# Side-chain swaps in a nanobody against a Mesorhizobium EAL domain-containing protein

Target sequence: MGVQAPVRHLENVAEELVREAFRGSQLGYIVSIKATIAVVRELGPDLSVTDCELVGMIVELATHEGLFIAFDVSES

Starting nanobody (VHH): QVQLVESGGGLVQAGGSLRLSCAASGRTSSIAIAGWFRQAPGKEREFVAAIFWSSGSAYYADSVKGRFTISRDNAKNTVYLQMNSLKPEDTAVYYCAAETREVIIINRPESFAYWGQGTQVTVSS

Modelled complex:
């Protein structure tokens, strides 16, 4: 059904996806980094940002919103 | 479909201990996260603890840190809540909860699709 718009590989696209993943969050909620990365990658499969960059965005946005963070990512 | 059945509740003196169990059945291989919530009369259901199934990483409400321990036994498909140094304010119905999808917000009831019927814990002074 028509031509799809190009996927933008900009930092603000990744930030918007993280913000959408946090929709409905309230002060004091605990957000999973692993689950957030998974959702962002599913919604933006062509994003060029690294997992390290995504973690940084997640921490920054979570801190701004007063959320706590579950660091449940694999160490290996 | 995941079914959850809690056990181990009861009456205990302040300072005592109880261990709650939550047996999961059905499509248990798809559980991503499990947890415990509690509800005292006249209050909203509140988060107690959660554990990520694969990693075993656990997170707790501030009010129970250092006193409660959540764990799981993958072979038995069972989640436990060891409750030590119990206080009268811990009196509540305790609910086991689980979710099979990725859960972004782990300490709200709306993130969990599967719930047990609850087990009463009463802590006397």
């Amino acid at each position: 059904m028509g031509v799809q718009a190009p996927v933008r590989h900009l930092e603000n696209v990744a930030e918007e996806l993280v913000r959408e993943a946090f929709r409905g969050s309230q002060l004091g909620y605990i957000v999973s980094i692993k689950a957030t990365i998974a959702v962002v990658r599913e919604l933006g499969p062509d994003l060029s940002v690294t997992d390290c960059e995504l973690v940084g965005m997640i921490v920054e946005l979570a801190t701004h919103e007063g959320l706590f963070i579950a660091f449940d990512v694999s160490e290996s | 479909q995941v079914q959850l059945v809690e056990s181990g509740g009861g009456l205990v003196q302040a300072g005592g201990s109880l261990r709650l169990s939550c047996a999961a059945s059905g499509r248990t291989s798809s559980i991503a996260i499990a947890g415990w919530f509690r509800q005292a009369p006249g209050k909203e259901r509140e988060f107690v603890a959660a554990i990520f199934w694969s990693s075993g990483s656990a997170y707790y409400a501030d009010s129970v840190k250092g006193r409660f321990t959540i764990s799981r036994d993958n072979a038995k498909n069972t989640v436990y809540l060891q409750m030590n140094s119990l206080k009268p304010e811990d009196t509540a119905v305790y609910y086991c909860a689980a979710e099979t999808r990725e859960v972004i917000i782990i300490n709200r009831p709306e993130s969990f699709a599967y719930w047990g019927q609850g087990t009463q814990v009463t802590v006397s002074s």

The site on this Mesorhizobium protein comprises a strand at I30–S32, the preceding loop with G28 and Y29, a helical surface including A21, F22, A35 and V39, and a stretch from I69 to S76. The nanobody initially meets the last of these with CDR2 and the others with CDR3. Both chains are numbered sequentially, without an antibody numbering scheme, and all swaps are in the binder. Structures and outcomes alike are model predictions, so experiments could show different effects.

## A32P/V103P

The double swap A32P/V103P is predicted to improve binding over the starting design. Binder position 32, in CDR1, makes no persistent contact, and CDR3 position 103 only grazes target S32 and A35 with either residue. Binder E102 gains a hydrogen bond to target S32 but also approaches the like-charged D72. Proline may stiffen the loops, though the contacts do not settle the cause. This candidate becomes the current lead.

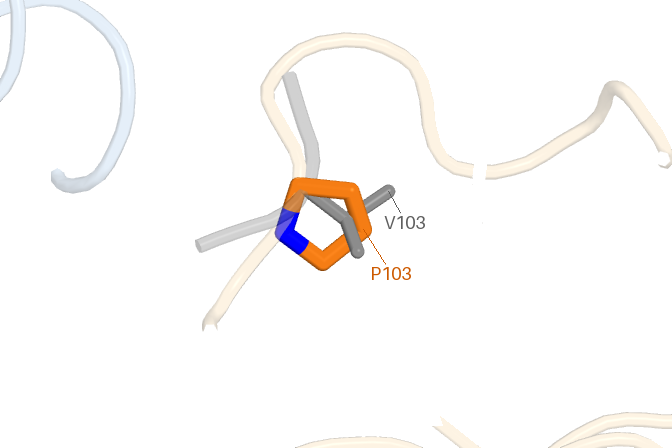
V103P, with the old side chain in gray and the new in orange; target residues, blue in close-ups, are too distant to appear here. The close-ups each come from a single predicted structure, whose polar contacts are dashed; a bond that most other predictions lack is treated as absent in the text.

## F52Y/T100E/P103M/I105V

Predicted affinity increases with F52Y/T100E/P103M/I105V, and all four swaps are carried forward. In CDR2, F52 lay against target A70 and D72; tyrosine adds a hydroxyl, hydrogen-bonds to D72 and packs against D72 and E75. Binder S54 and S55 gain hydrogen bonds to target E75, while binder E102 leaves target S32 and D72 for a salt bridge with K34.

In CDR3, position 100 has no lasting contact, 103 remains peripheral, and V105 keeps target Y29 but loses S25. The new polar bonds plausibly help, although this candidate isolates no single swap.

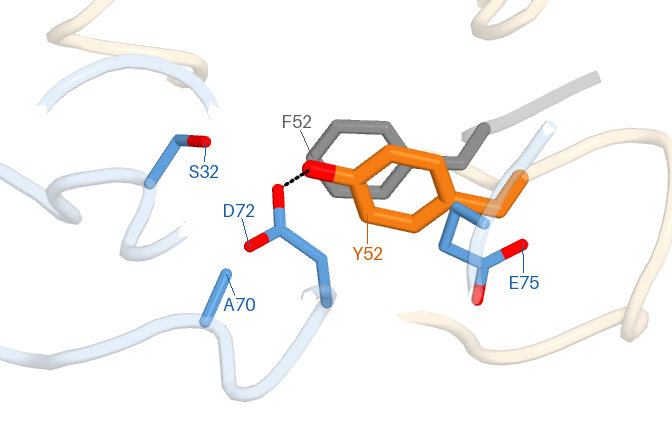
F52Y with target S32, A70, D72 and E75.

## V105I

Restoring isoleucine with V105I leaves predicted affinity essentially unchanged. Both branched side chains rest on target Y29, so the extra carbon appears to add little. The current lead keeps valine.

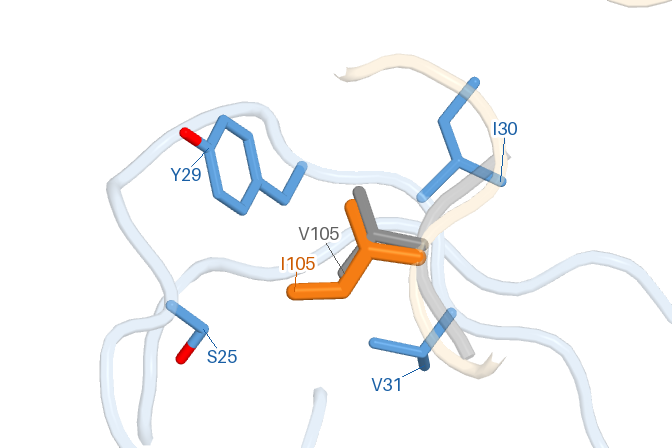
V105I with target S25, Y29, I30 and V31.

## Y52F/V105I

Y52F/V105I is expected to reduce affinity sharply and is not retained. I105 reaches target S25 as well as Y29, but F52, lying against A70 and D72, cannot hydrogen-bond to D72. Binder S54 and S55 also lose their bonds to target E75. Because V105I alone is neutral, the missing hydroxyl is the likely cause; it may position CDR2 against both acidic residues.

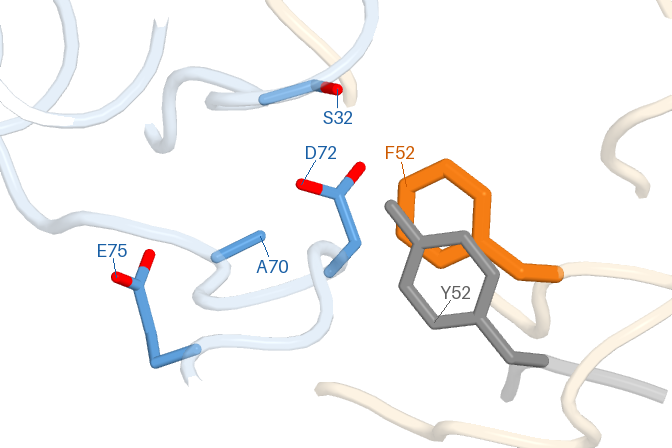
Y52F with target S32, A70, D72 and E75.

## R108S

The R108S candidate is about level with the current lead by the score. Serine touches target Y29 as arginine does, suggesting that this CDR3 position needs neither a long side chain nor a positive charge. R108 stays.

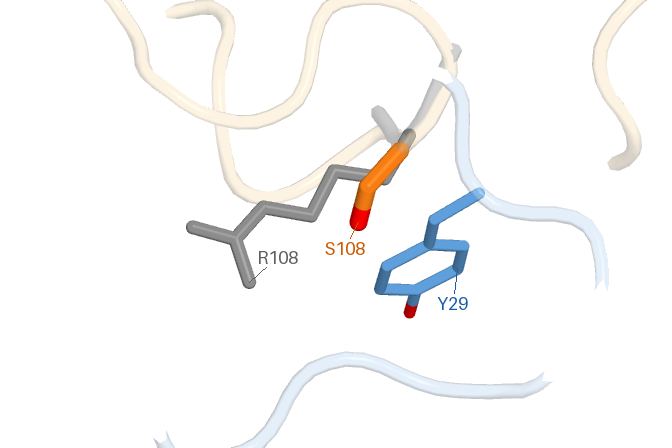
R108S with target Y29.

## Y52L/N107M

Y52L/N107M is predicted to impair binding severely and is discarded. No reliable pose emerges, so the new contacts are unknown. Leucine lacks the hydroxyl that bonds to target D72, and methionine lacks the amide with which binder N107 can bond to the backbone of target G28 and I30. Either loss could be responsible.

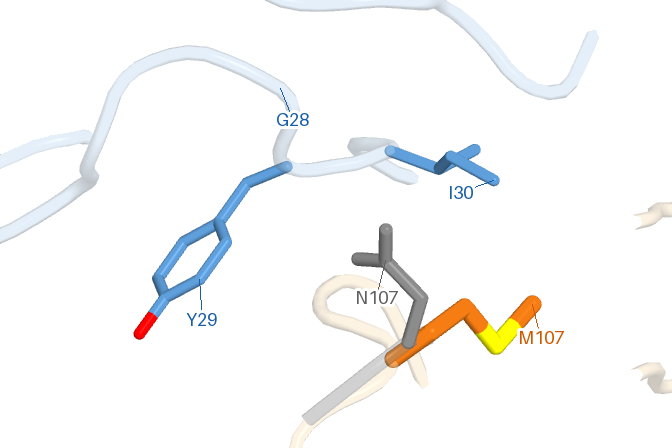
N107M laid onto the earlier design's pose, with target G28, Y29 and I30.

## E102T

The single swap E102T is expected to enhance affinity, and this candidate becomes the current lead. It gives up the salt bridge to target K34, and threonine only brushes S32, A35 and D72, while binder Y52 gains packing against target A70. A small, neutral residue may sit more comfortably near the acidic D72, and an exposed salt bridge often contributes little in water.

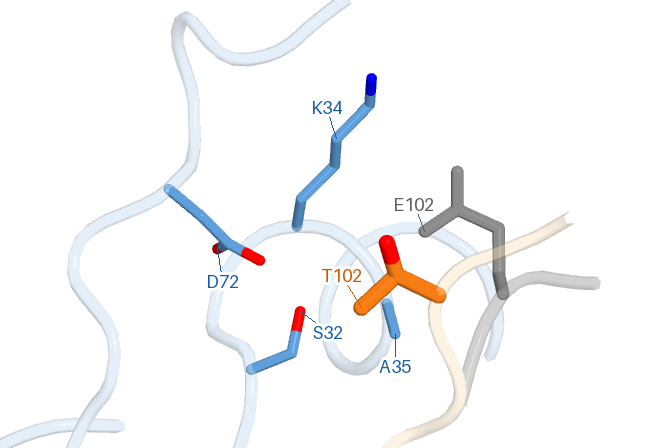
E102T with target S32, K34, A35 and D72.

## Y52F/S55G

With Y52F/S55G, predicted affinity decreases steeply. Both swaps remove a CDR2 hydroxyl, and the hydrogen bonds from binder 52 to target D72 and from binder 55 to target E75 disappear. New packing of binder T102 on target A35 and binder I104 on target T36 apparently cannot compensate. The current lead stands.

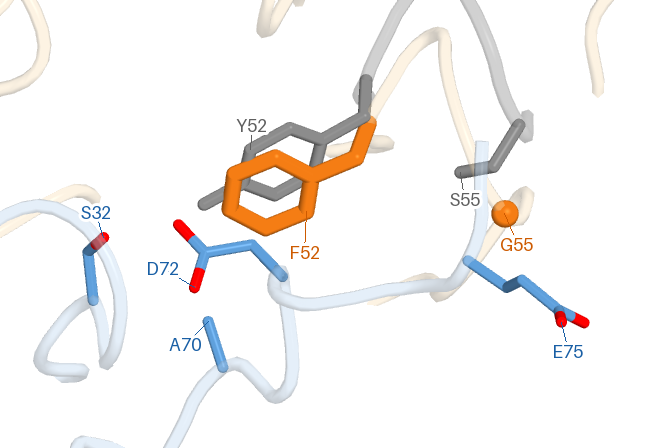
Y52F and S55G with target S32, A70, D72 and E75.

## I104D/N107M

I104D/N107M is far inferior by the score and is set aside. Its placement on the target is uncertain. In the current lead, I104 sits among target A21, F22, V31, A35 and V39, a nonpolar pocket where burying aspartate should be costly. N107M also removes the amide facing the target backbone, so the two effects cannot be separated.

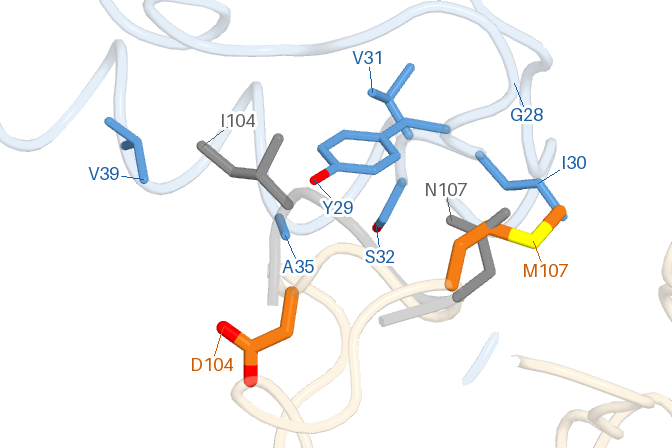
I104D and N107M laid onto the earlier design's pose, with target G28, Y29, I30, V31, S32, A35 and V39.

## S55G/I104L

A large decrease in predicted affinity follows S55G/I104L, which is not adopted. G55 still bonds to target E75, now through backbone. L104 keeps the main-chain bond to target S32 but packs against A35 and T36, abandoning A21, F22, V31 and V39. Binder Y59 gains a bond to the target F71 backbone, and binder T102 meets target A35. Leucine is as hydrophobic as isoleucine but branches differently, so pocket shape may matter, although S55G could share the cost.

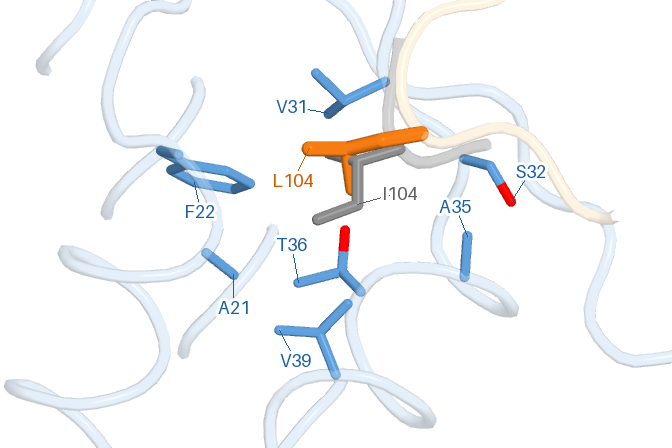
I104L with target A21, F22, V31, S32, A35, T36 and V39.

## I104L/N107Q

The pair I104L/N107Q is predicted to impair binding greatly, and the current lead is kept. The model finds no dependable arrangement for the complex. Glutamine preserves the amide but extends it by one carbon, perhaps too far for the backbone of target G28 and I30. Leucine's altered fit in the pocket is an equally plausible cause.

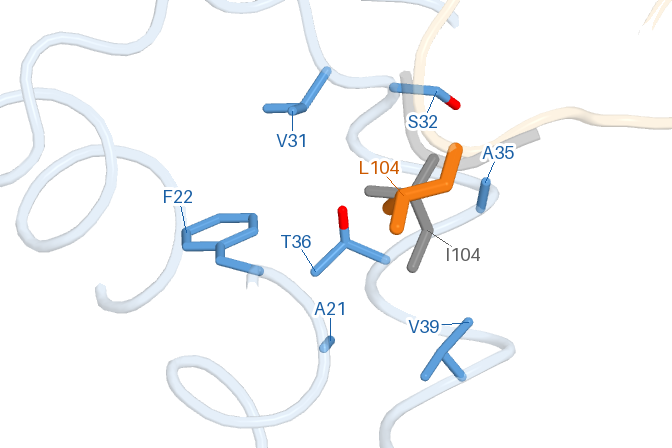
I104L with target A21, F22, V31, S32, A35, T36 and V39.

## I106T

I106T alone is expected to reduce affinity drastically and is dropped. Binder I106 pairs with target I30 through the backbone and also packs against it; with threonine, no pose can be assigned with confidence. Threonine retains the branching but is smaller and polar, which suggests that nonpolar cover helps secure this strand pairing.

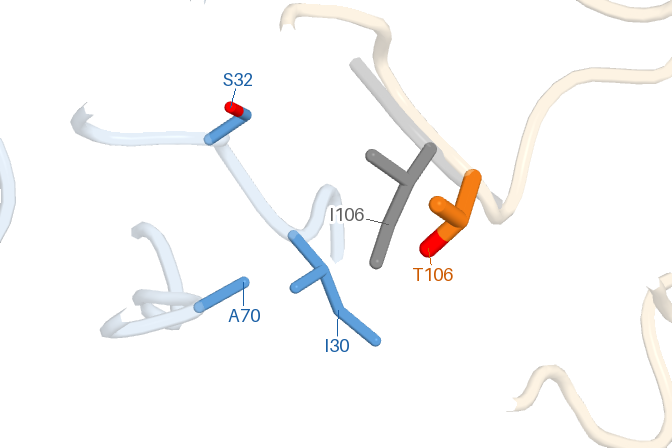
I106T laid onto the earlier design's pose, with target I30, S32 and A70.

## P32K/M103A/I106P/N107T

Predicted affinity falls heavily with P32K/M103A/I106P/N107T, and none of these swaps is kept. The binding geometry is unresolved. Binder positions 32 and 103 had only marginal contacts, making the other two swaps likelier causes. Proline at 106 lacks the backbone NH used in strand pairing, and threonine at 107 cannot reproduce asparagine's amide.

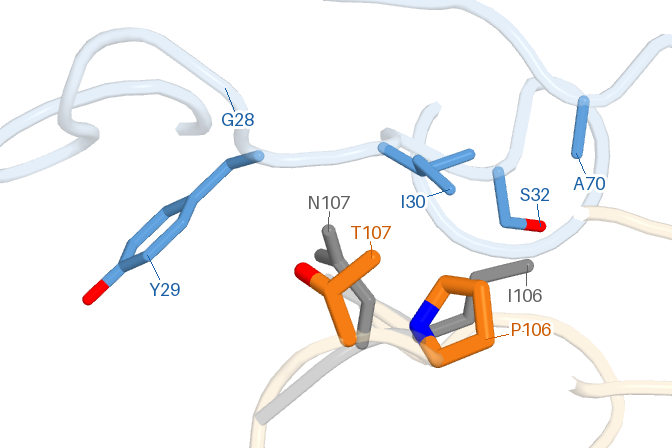
N107T and I106P laid onto the earlier design's pose, with target G28, Y29, I30, S32 and A70.

## M103P/R108I

M103P/R108I is predicted to improve binding and becomes the current lead. Position 103 still skims target S32 and A35, and I108 takes over the contact with Y29. Binder S55 adds a backbone bond to target E75, and binder T102 packs on target A35. Contacts from binder F47 to target I30 and from binder I104 to target V31 are lost. Proline may restrain CDR3, and isoleucine may suit the Y29 ring, but neither swap is tested alone.

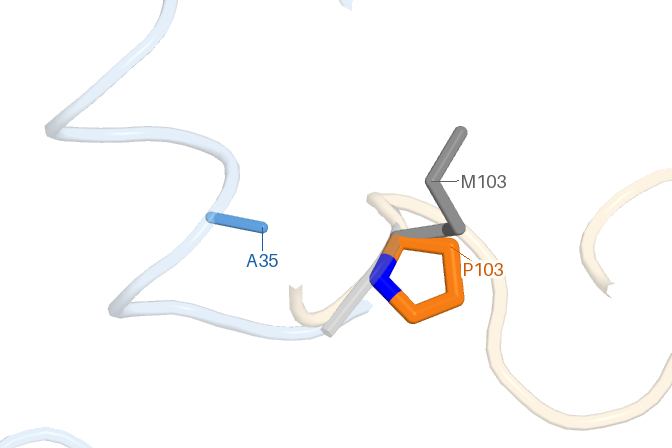
M103P with target A35.

## P32K/S57N/I106M/I108V

The candidate P32K/S57N/I106M/I108V is inferior by the score and is passed over. K32 bonds to the target S76 backbone, N57 bonds to target E75, and V108 stays on target Y29. M106 keeps its pairing with target I30 and extends to S32 and A70. However, binder S54 loses its bond to target E75, S55 loses its backbone bond there, and binder Y59 leaves target I30. The new contacts seem to come at the expense of the existing CDR2 arrangement.

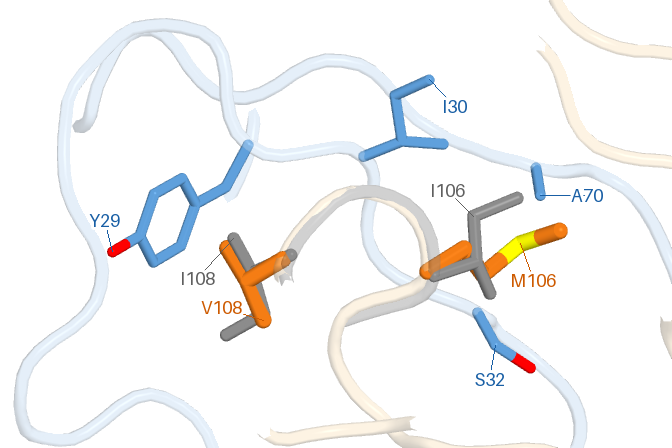
I106M and I108V with target Y29, I30, S32 and A70.

## I104A

Predicted affinity decreases with I104A, so isoleucine stays. Alanine maintains the backbone bond to target S32 but no longer packs against A21, F22, A35 or V39, and binder T102 loses target A35. This single swap indicates that filling the pocket contributes beyond strand pairing.

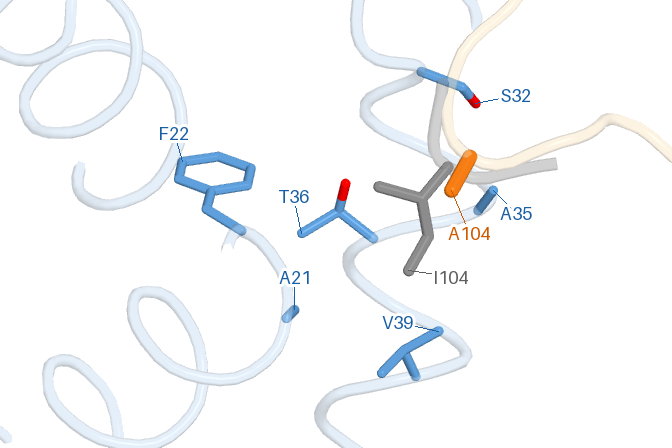
I104A with target A21, F22, S32, A35, T36 and V39.

## P32G/S57N/I104N/I108L

P32G/S57N/I104N/I108L is expected to reduce affinity substantially and is not carried forward. Polar N104 keeps only the backbone bond to target S32, G32 makes no stable contact, and L108 remains on target Y29. Binder N57 and Y59 bond to the target F71 backbone, and binder F47 regains target I30. Meanwhile, target E75 loses Y52 packing, the S54 bond and the S55 backbone bond. Lost pocket packing and a shifted CDR2 probably both contribute.

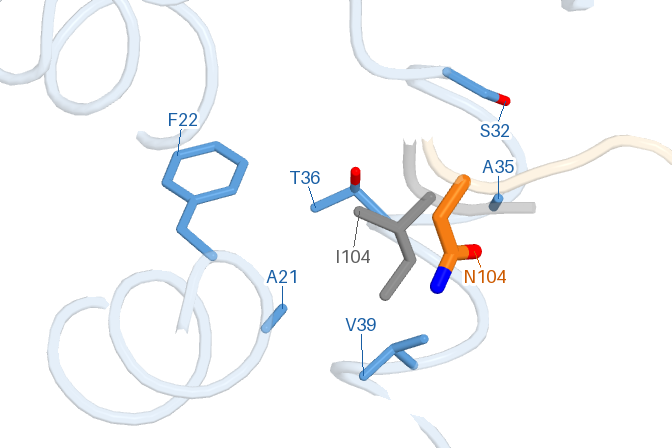
I104N with target A21, F22, S32, A35, T36 and V39.

## Y52N/Y59D

Replacing two CDR2 tyrosines, Y52N/Y59D, is predicted to impair binding markedly. N52 scarcely reaches target D72, and binder S55 loses its bonds to target E75. D59 still contacts target I30 and A70 and bonds to the F71 backbone. Binder S57 also engages target F71, and binder I104 regains target V31. Polarity without tyrosine's reach appears insufficient at 52, though Y59D may add to the loss. The current lead is unchanged.

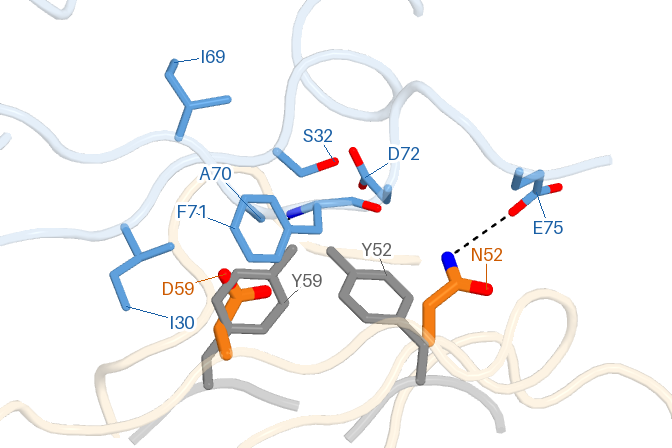
Y59D and Y52N with target I30, S32, I69, A70, F71, D72 and E75.

## What the predictions favor

The best design is the M103P/R108I candidate, which differs from the start by A32P/F52Y/T100E/E102T/V103P/I105V/R108I. It is far superior to the start by the score, and its interface is modelled with confidence.

Final sequence: QVQLVESGGGLVQAGGSLRLSCAASGRTSSIPIAGWFRQAPGKEREFVAAIYWSSGSAYYADSVKGRFTISRDNAKNTVYLQMNSLKPEDTAVYYCAAEERTPIVINIPESFAYWGQGTQVTVSS

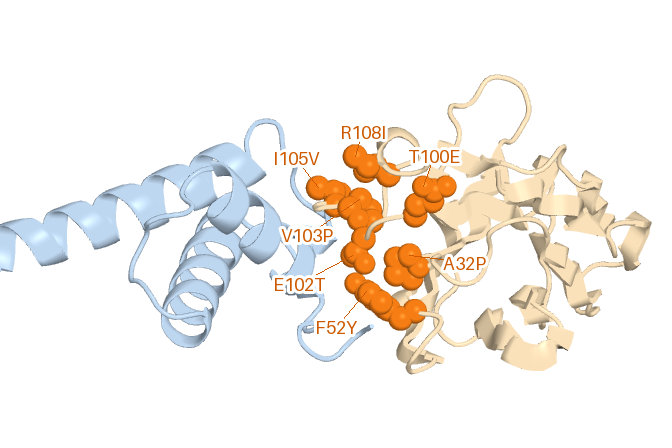
The final complex, with the target in pale blue, the binder in pale orange and side chains that differ from the start as orange spheres.

The predictions favor a CDR3 that pairs with the target strand at I30 and S32. Binder 104 suits isoleucine, which fills the pocket of target A21, F22, A35 and V39. Binder 106 suits a sizeable nonpolar residue against target I30. N107 bonds to the backbone of target G28 and I30, and every candidate replacing it fares much worse, although always with other swaps present.

In CDR2, the predictions favor Y52 for target D72, hydroxyls at 54 and 55 for target E75, and retaining Y59 over target I30 and A70. At the CDR3 margins, neutral threonine is preferred to glutamate at 102, while 105 and 108 tolerate some variation against target Y29. The final model also has a salt bridge from binder R101 to target E42, which no swap tests.

The predictions argue against small, polar or differently branched residues at 104, threonine or proline at 106, removal of the tyrosine at 52, and new contacts that displace the serines from target E75.